# Antibody recognition of a lipoxygenase PLAT domain

The target was the PLAT domain of rat arachidonate 12-lipoxygenase, 12R-type.

Target sequence: ATYKVKVATGTDFFSGTLDSISLTIVGTQGESHKQRLNHFGRDFATGAVDDYTVQCQQDLGELIIIRLHKEPHSFLPKDPWYCNYVQICAPNCRVYHFPAYQWMDGYETLSLREATGK

Starting antibody Fv, numbered sequentially along each chain: VH: QVQLVQSGAEVKKPGSSVKVSCKASGGTFSDYLINWVRQAPGQGLEWMGGIAPIYDITNYAQKFQGRVTITADKSTSTAYMELSSLRSEDTAVYYCARSPLFKSDDPDDSFVWGQGTTVTVSS VL: QSVLTQPPSASGTPGQRVTISCSGSSSNIGRSYVNWYQQLPGTAPKLLIYDDNERPSGVPDRFSGSKSGTSASLAISGLQSEDEADYYCAAADKSLSGLVFGGGIKLTVL

Co-folded model of the target and the binder:
Amino acid sequence: ATYKVKVATGTDFFSGTLDSISLTIVGTQGESHKQRLNHFGRDFATGAVDDYTVQCQQDLGELIIIRLHKEPHSFLPKDPWYCNYVQICAPNCRVYHFPAYQWMDGYETLSLREATGK
Amino acid sequence: QVQLVQSGAEVKKPGSSVKVSCKASGGTFSDYLINWVRQAPGQGLEWMGGIAPIYDITNYAQKFQGRVTITADKSTSTAYMELSSLRSEDTAVYYCARSPLFKSDDPDDSFVWGQGTTVTVSS
Amino acid sequence: QSVLTQPPSASGTPGQRVTISCSGSSSNIGRSYVNWYQQLPGTAPKLLIYDDNERPSGVPDRFSGSKSGTSASLAISGLQSEDEADYYCAAADKSLSGLVFGGGIKLTVL
Repeated sequence: ATYKVKVATGTDFFSGTLDSISLTIVGTQGESHKQRLNHFGRDFATGAVDDYTVQCQQDLGELIIIRLHKEPHSFLPKDPWYCNYVQICAPNCRVYHFPAYQWMDGYETLSLREATGK
Repeated sequence: QVQLVQSGAEVKKPGSSVKVSCKASGGTFSDYLINWVRQAPGQGLEWMGGIAPIYDITNYAQKFQGRVTITADKSTSTAYMELSSLRSEDTAVYYCARSPLFKSDDPDDSFVWGQGTTVTVSS
Repeated sequence: QSVLTQPPSASGTPGQRVTISCSGSSSNIGRSYVNWYQQLPGTAPKLLIYDDNERPSGVPDRFSGSKSGTSASLAISGLQSEDEADYYCAAADKSLSGLVFGGGIKLTVL
């Protein structure tokens, strides 16, 4: 099953990050493996809206939660990241919204609930 | 095809310093991570530190903090590693290695190691 | 004493599949990506695998990498005599704020 993921980084100065960002998607029918969000070129620049394709072995059903994992990038120092939101287009064309609008300062995991949840 | 060409072998006395150069032939350093790794005789690989020239970021392994200085000259595509207060246990082959800072589909953006520079520290 | 643990040696015969292990912790392999390097006798290291399981251009597909939890593995299928070398794993380490290597494993092809 193919999920199309859009990640929006904050637009204020220094919102971007050089840290590695990985994603876990949790649905009613299961959860994805942790997968690095890594397209060609710079990821997560200030003001960027980055697109990714995430493959899952099975359809996850209705999406509930995602986890963003901020991790080291080689020998580079920690680099805080301001994430605006994540948007996921499921194989059935339904679009899910995961607002963040907060900093991730260290190497940590941030759980985001789908905005239209119960 | 990018090659990293390092300066020649050196014989040094204890207490002195050594500066090893690493020049990219057929390429640049500006969009890359440059690592310095050493290997004592019969031993494994040991990371000393690295530099990201485009952001002017350097980082050093704790073991070498205070004795090692890593710099880069983007205009000549040359990186340098200087190790001071040399001891006999610093006898090793010193390597530079270049890796892409960002994922690339360019076949010329490769992971490359220099040929190594032998530094012998003896009385 | 390396931060990442590898057995000191391994062996195999031509055509065999061998697996080389690398054990770390949540501060390195568990949280960052693993690279694998091959070092032939008397030469500089060469990258075989990056980002856990990616092969650089020019590395045959008989080399493959995998990771589970805090352990990583390099698999070599169709073993050849020229595969006799030292093999190193490497990863970023969050608490040391830098890169760490395994102690290396000497692969002998019999």

Every structure and effect on binding described here came from computation, not experiment.

## The heavy-chain loops and their light-chain neighbours

In trial 1, the heavy A52W variant was, by the model's reckoning, a far weaker binder than the starting design, which remained the running best. Heavy Ala52, in CDR-H2, had grazed target Phe75 and Leu76. With tryptophan the antibody could not be placed reliably, perhaps because the indole was too large for the space.

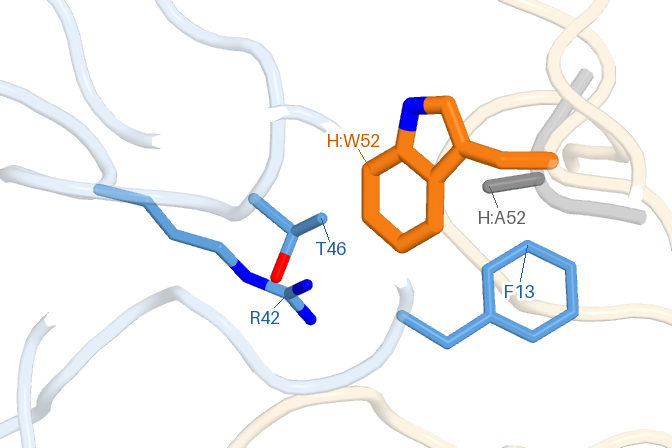
Heavy A52W near target Phe13, Arg42 and Thr46, with the old binder overlaid on the new pose (old side chain gray, new orange, target blue). These views use one predicted model apiece and draw its polar contacts as dashes; the description keeps to bonds found in a majority of the models.

After heavy G50L + heavy D105W + light Y33E, trial 2 showed a large loss in predicted affinity. Heavy Gly50 had brushed target Phe75, heavy Asp105 had rested on target Phe40, and light Tyr33 had hydrogen-bonded to target Ser22 while lying against Arg36. The new complex was too uncertain to implicate any one change.

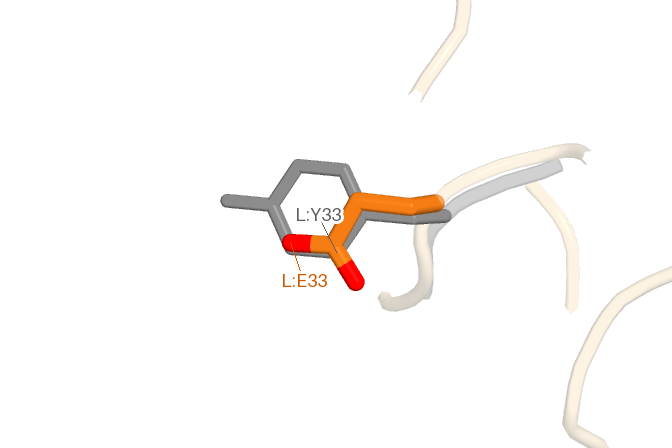
Light Y33E, with the old binder overlaid on the new pose.

With heavy L33T+L101T+K103V, in trial 3, the modelled antibody appeared to bind far less tightly. Heavy Leu33 had covered target Phe75 and Leu76, while the backbones of heavy Leu101 and Lys103 had bonded to target His73 and Gly41, respectively. Shorter, β-branched side chains could have cost packing or distorted CDR-H3, but no dependable structure showed how.

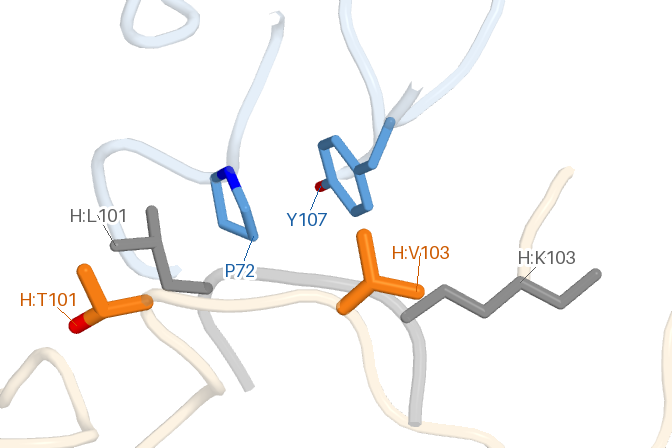
Heavy L101T+K103V near target Pro72 and Tyr107, with the old binder overlaid.

In trial 4, light L99Q did not appreciably alter predicted binding and was not kept. Glutamine at this CDR-L3 position preserved the packing against target Ser74 and added a hydrogen bond to it. Other light-chain contacts formed with target Arg36, Glu71 and Pro72, but heavy Leu101 lost its bond to target His73, possibly offsetting them.

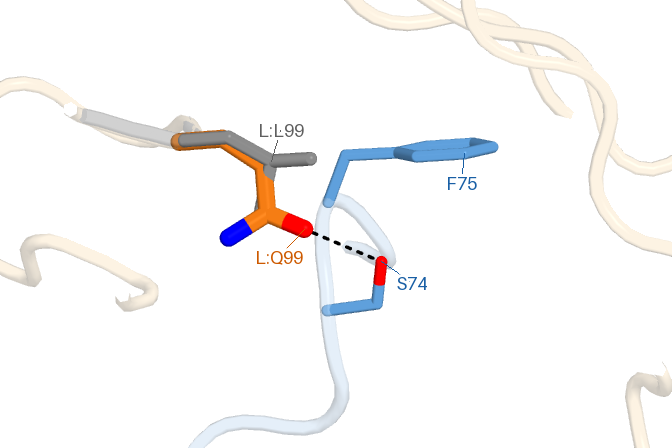
Light L99Q beside target Ser74 and Phe75.

The heavy G50F variant of trial 5 was computed to be a much weaker binder than the running best. Heavy Gly50, in CDR-H2, had lain just within reach of target Phe75, and its replacement left no credible binding mode. The absence of a side chain probably made room for the target's ring.

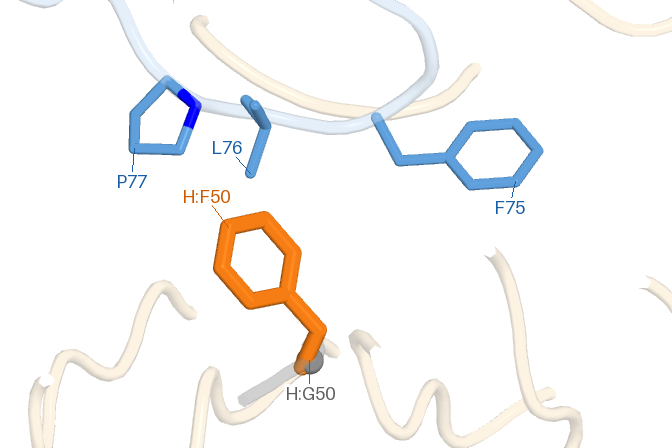
Heavy G50F near target Phe75, Leu76 and Pro77, with the old binder overlaid.

After light L99W, in trial 6, predicted affinity was level with the running best, and leucine stayed. Like glutamine, tryptophan both touched and hydrogen-bonded to target Ser74. The light chain gained contacts with target Lys34, Arg36 and Tyr107, while the heavy chain lost hydrogen bonds to target Arg42 and His73. The position seemed to accept quite different side chains without net benefit.

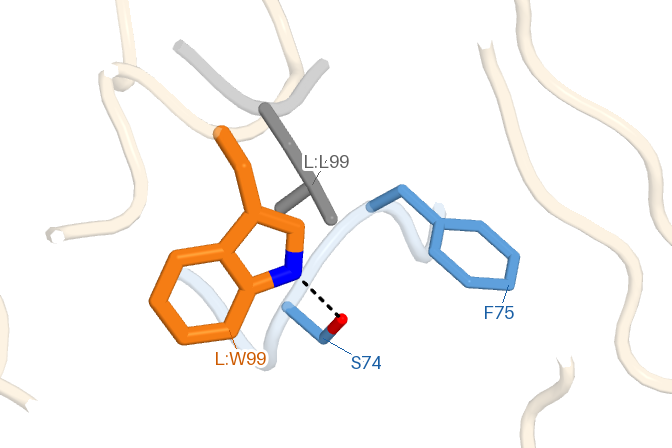
Light L99W beside target Ser74 and Phe75.

With heavy N35V+G50T+K103F, in trial 7, the antibody was expected to bind far less tightly. Heavy Asn35 and Gly50 had bordered target Phe75, and heavy Lys103 had run along target Asn38, His39 and Phe40. Separate patches were altered together, and the resulting pose was too doubtful to interpret.

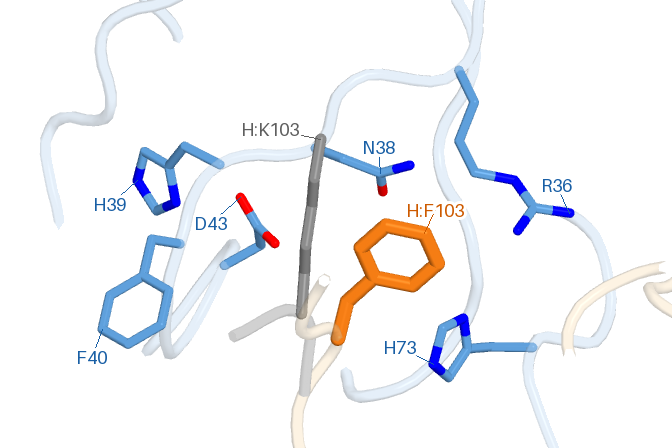
Heavy K103F with target Arg36, Asn38, His39, Phe40, Asp43 and His73.

In trial 8, heavy I57V+N59F+F102E sharply reduced predicted binding. Heavy Ile57 had met target Leu76 and Pro77, heavy Asn59 had bonded to the backbone of target Phe75, and heavy Phe102 had lain against target Leu18, Gly41 and Arg42. Removing a hydrogen-bonding amide or trading nonpolar surface for charge could each have been costly, but no trustworthy complex emerged.

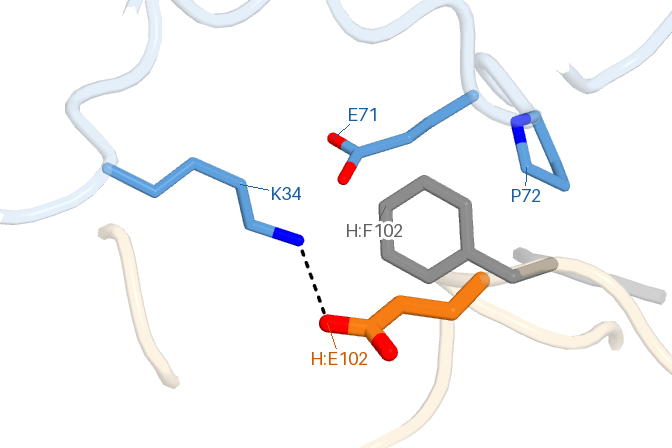
Heavy F102E near target Lys34, Glu71 and Pro72, with the old binder overlaid.

The heavy S104I variant of trial 9 was modelled as a far weaker binder, so the starting design was still the running best. Heavy Ser104 had only skimmed target Phe40, a contact too slight to explain the loss. The variant's placement was unresolved, though isoleucine may have disturbed the shape of CDR-H3.

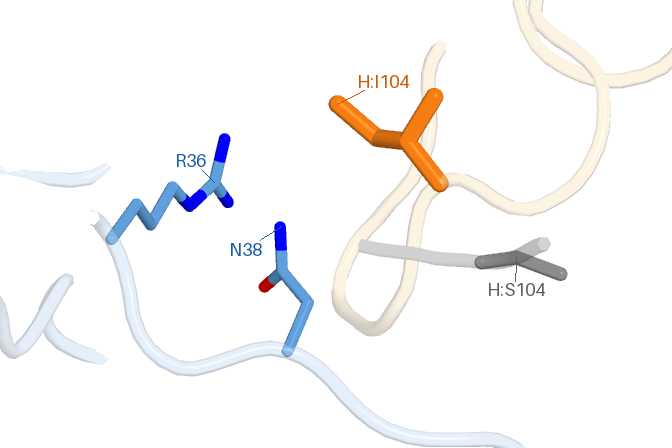
Heavy S104I near target Arg36 and Asn38, with the old binder overlaid.

## The light chain at target Pro72 and Tyr107

After light R31L, trial 10 showed a slight gain in predicted affinity, and the variant became the running best. In CDR-L1, arginine had contacted target Glu71 and Pro72, whereas leucine lay against Pro72 and Tyr107. A compact hydrocarbon plausibly suited those rings, though by little more than arginine's long side chain did.

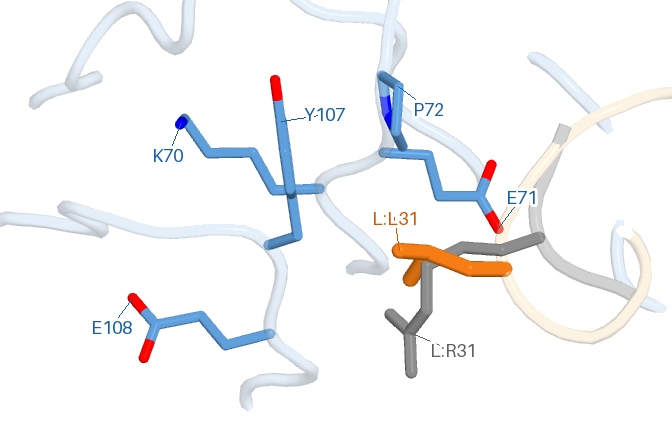
Light R31L with target Lys70, Glu71, Pro72, Tyr107 and Glu108.

With light K94A, in trial 11, the modelled antibody appeared to bind more tightly, and the change was carried forward. Lysine and alanine at this CDR-L3 position both touched target Tyr107, so the contacts did not explain the gain. Alanine may have spared the cost of confining a flexible, charged side chain.

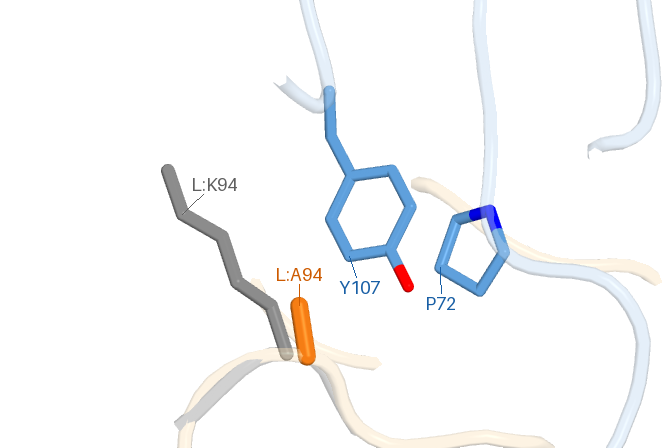
Light K94A beside target Pro72 and Tyr107.

## Around target Ser22 and the Arg36 loop

In trial 12, heavy Y32H + heavy A52L + light Y33F left predicted binding about the same and was not adopted. Heavy position 32 made no lasting contact in either form. Heavy Leu52 settled against target Leu76, suggesting room for moderate bulk where tryptophan had fared badly. Light Phe33 touched target Ser20 and Arg36 but lacked tyrosine's hydrogen bonds, which in the running best reached target Ser22 and the Arg36 backbone.

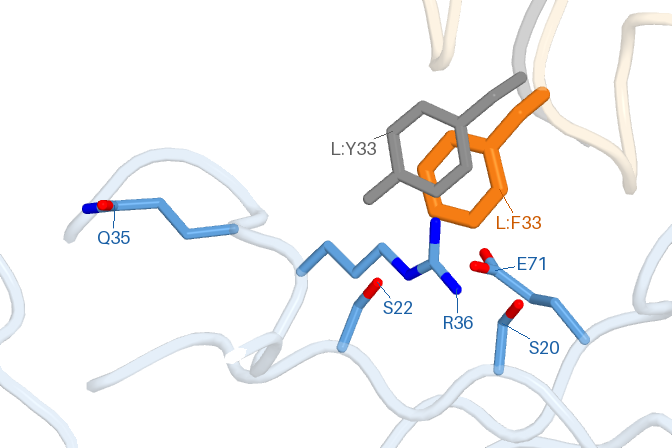
Light Y33F, from the combined variant, with target Ser20, Ser22, Gln35, Arg36 and Glu71.

Alone, in trial 13, light Y33F gave about as good a binder as the running best by the model's reckoning, and tyrosine was retained. The ring still lay against target Arg36 without the hydrogen bonds. The hydroxyl apparently added little, as can happen when interface bonds merely replace bonds to water.

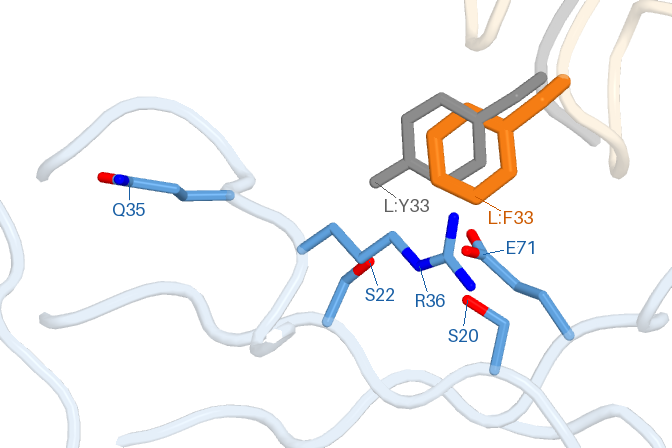
Light Y33F with target Ser20, Ser22, Gln35, Arg36 and Glu71.

After heavy K103Y, trial 14 showed a loss in predicted affinity, and lysine stayed. Tyrosine still covered target Asn38, His39 and Phe40, but the backbone-to-backbone hydrogen bond with target Gly41 disappeared, and heavy Phe102 parted from target Leu18. The rigid ring may have displaced CDR-H3 where flexible lysine had let it lie close.

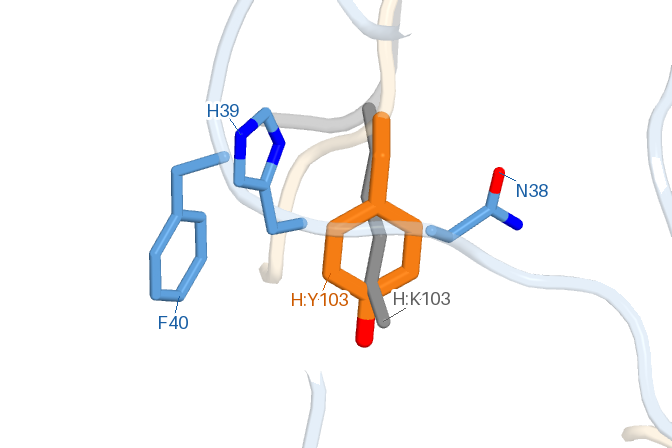
Heavy K103Y beside target Asn38, His39 and Phe40.

With heavy K103Y + heavy D105M + light A94Y, in trial 15, the antibody was predicted to bind less tightly, and the set was dropped. Heavy Tyr103 again lacked the bond to target Gly41 and also left Phe40. Heavy Met105 and light Tyr94 maintained contact with target Phe40 and Tyr107, respectively. New contacts from heavy Pro100 to target His73 and heavy Leu101 to target Leu18 evidently did not compensate. Given trial 14, heavy K103Y was a likely contributor.

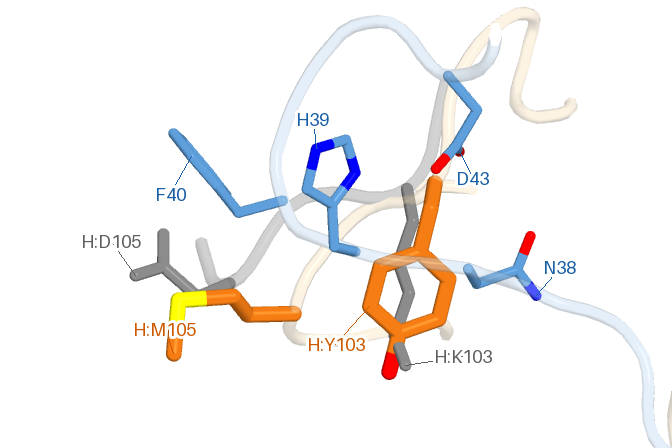
Heavy K103Y+D105M with target Asn38, His39, Phe40 and Asp43.

## CDR-L1 and the heavy-chain periphery

In trial 16, the reversion light L31R scarcely altered predicted binding, so leucine remained. Arginine lay against target Glu71 and Pro72 and bonded to the backbone of Tyr107, in place of leucine's packing there. Leucine's earlier advantage thus seemed marginal, or dependent on the residue at light position 94.

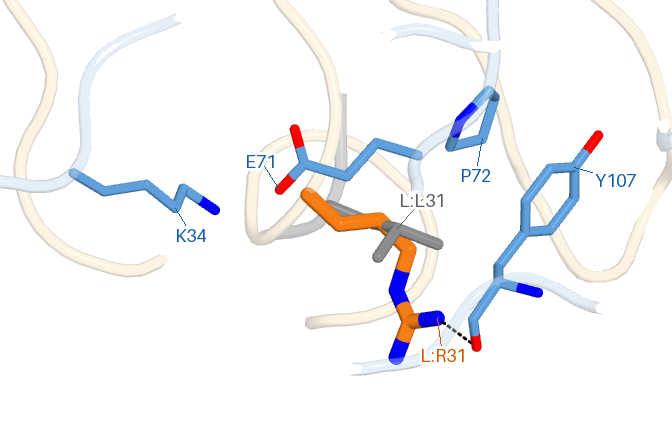
Light L31R with target Lys34, Glu71, Pro72 and Tyr107.

In trial 17, heavy S110E + heavy F111E + light Y33F gave a slightly stronger computed binder, which became the running best. Neither CDR-H3 position engaged the target steadily before or after, and light Phe33 again kept its packing with target Arg36 while giving up the hydrogen bonds. Since light Y33F alone had been neutral, the glutamates may have acted indirectly, through charge or loop shape, but the contacts offered no explanation.

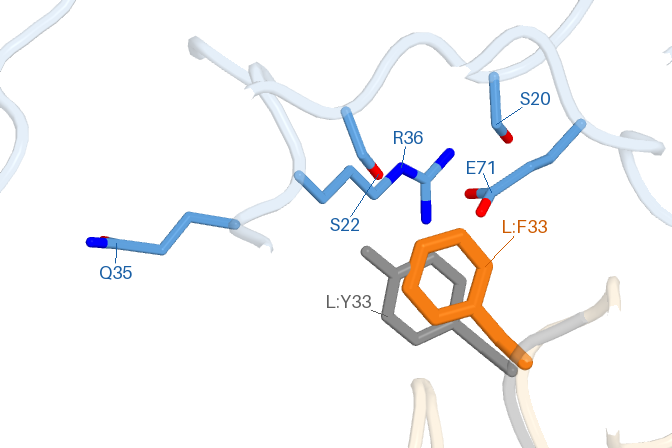
Light Y33F near target Ser20, Ser22, Gln35, Arg36 and Glu71.

After heavy Y32H, in trial 18, predicted affinity roughly matched the running best, and the change was not kept. Neither ring at this CDR-H1 position made persistent contact with the target, consistent with a minor role in recognition.

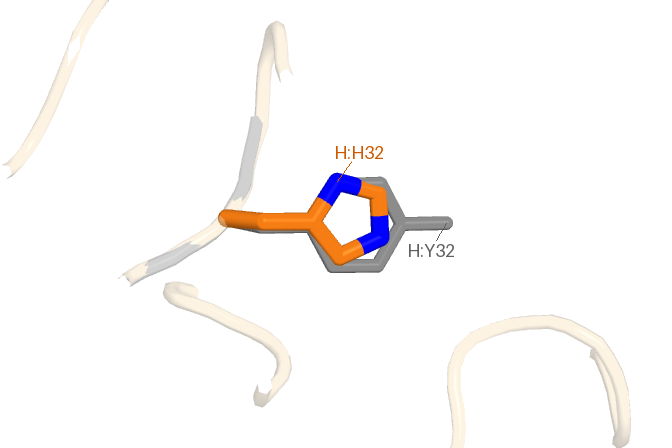
Heavy Y32H, with no target residue close enough to draw.

## The interface as a whole

The best design overall came from trial 17 and carried heavy S110E+F111E and light R31L+Y33F+K94A. It was predicted to bind far better than the start, through a confidently modelled interface.

Final sequences: VH: QVQLVQSGAEVKKPGSSVKVSCKASGGTFSDYLINWVRQAPGQGLEWMGGIAPIYDITNYAQKFQGRVTITADKSTSTAYMELSSLRSEDTAVYYCARSPLFKSDDPDDEEVWGQGTTVTVSS VL: QSVLTQPPSASGTPGQRVTISCSGSSSNIGLSFVNWYQQLPGTAPKLLIYDDNERPSGVPDRFSGSKSGTSASLAISGLQSEDEADYYCAAADASLSGLVFGGGIKLTVL

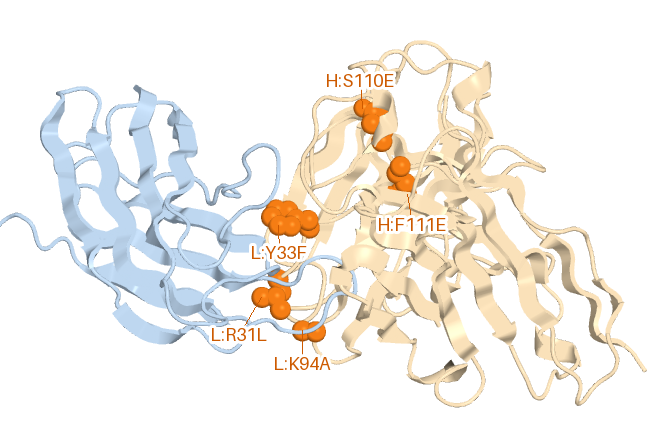
The final complex, with the target pale blue, the binder pale orange and side chains that differ from the start as orange spheres.

The predictions favored preserving the heavy chain's hold on two target loops. Around target Phe75, Leu76 and Pro77, this meant nonpolar heavy Leu33, Trp47 and Ile57, the amides of heavy Asn35 and Asn59, and glycine at heavy position 50. From target Asn38 to Arg42, it meant aromatic heavy Tyr55 and Phe102, flexible heavy Lys103 with its backbone bond to target Gly41, and small heavy Ser104. Of these positions, only 50, 103 and 104 were changed singly, so the case for the others was less direct.

On the light chain, the predictions favored alanine over lysine at position 94 and accepted leucine or arginine at 31, tyrosine or phenylalanine at 33, and varied side chains at 99. Light Asp51, never changed, supplied a salt bridge to target Arg36. The clearest changes to avoid were added bulk at heavy positions 50 and 104, tryptophan at heavy 52 and an aromatic ring at heavy 103.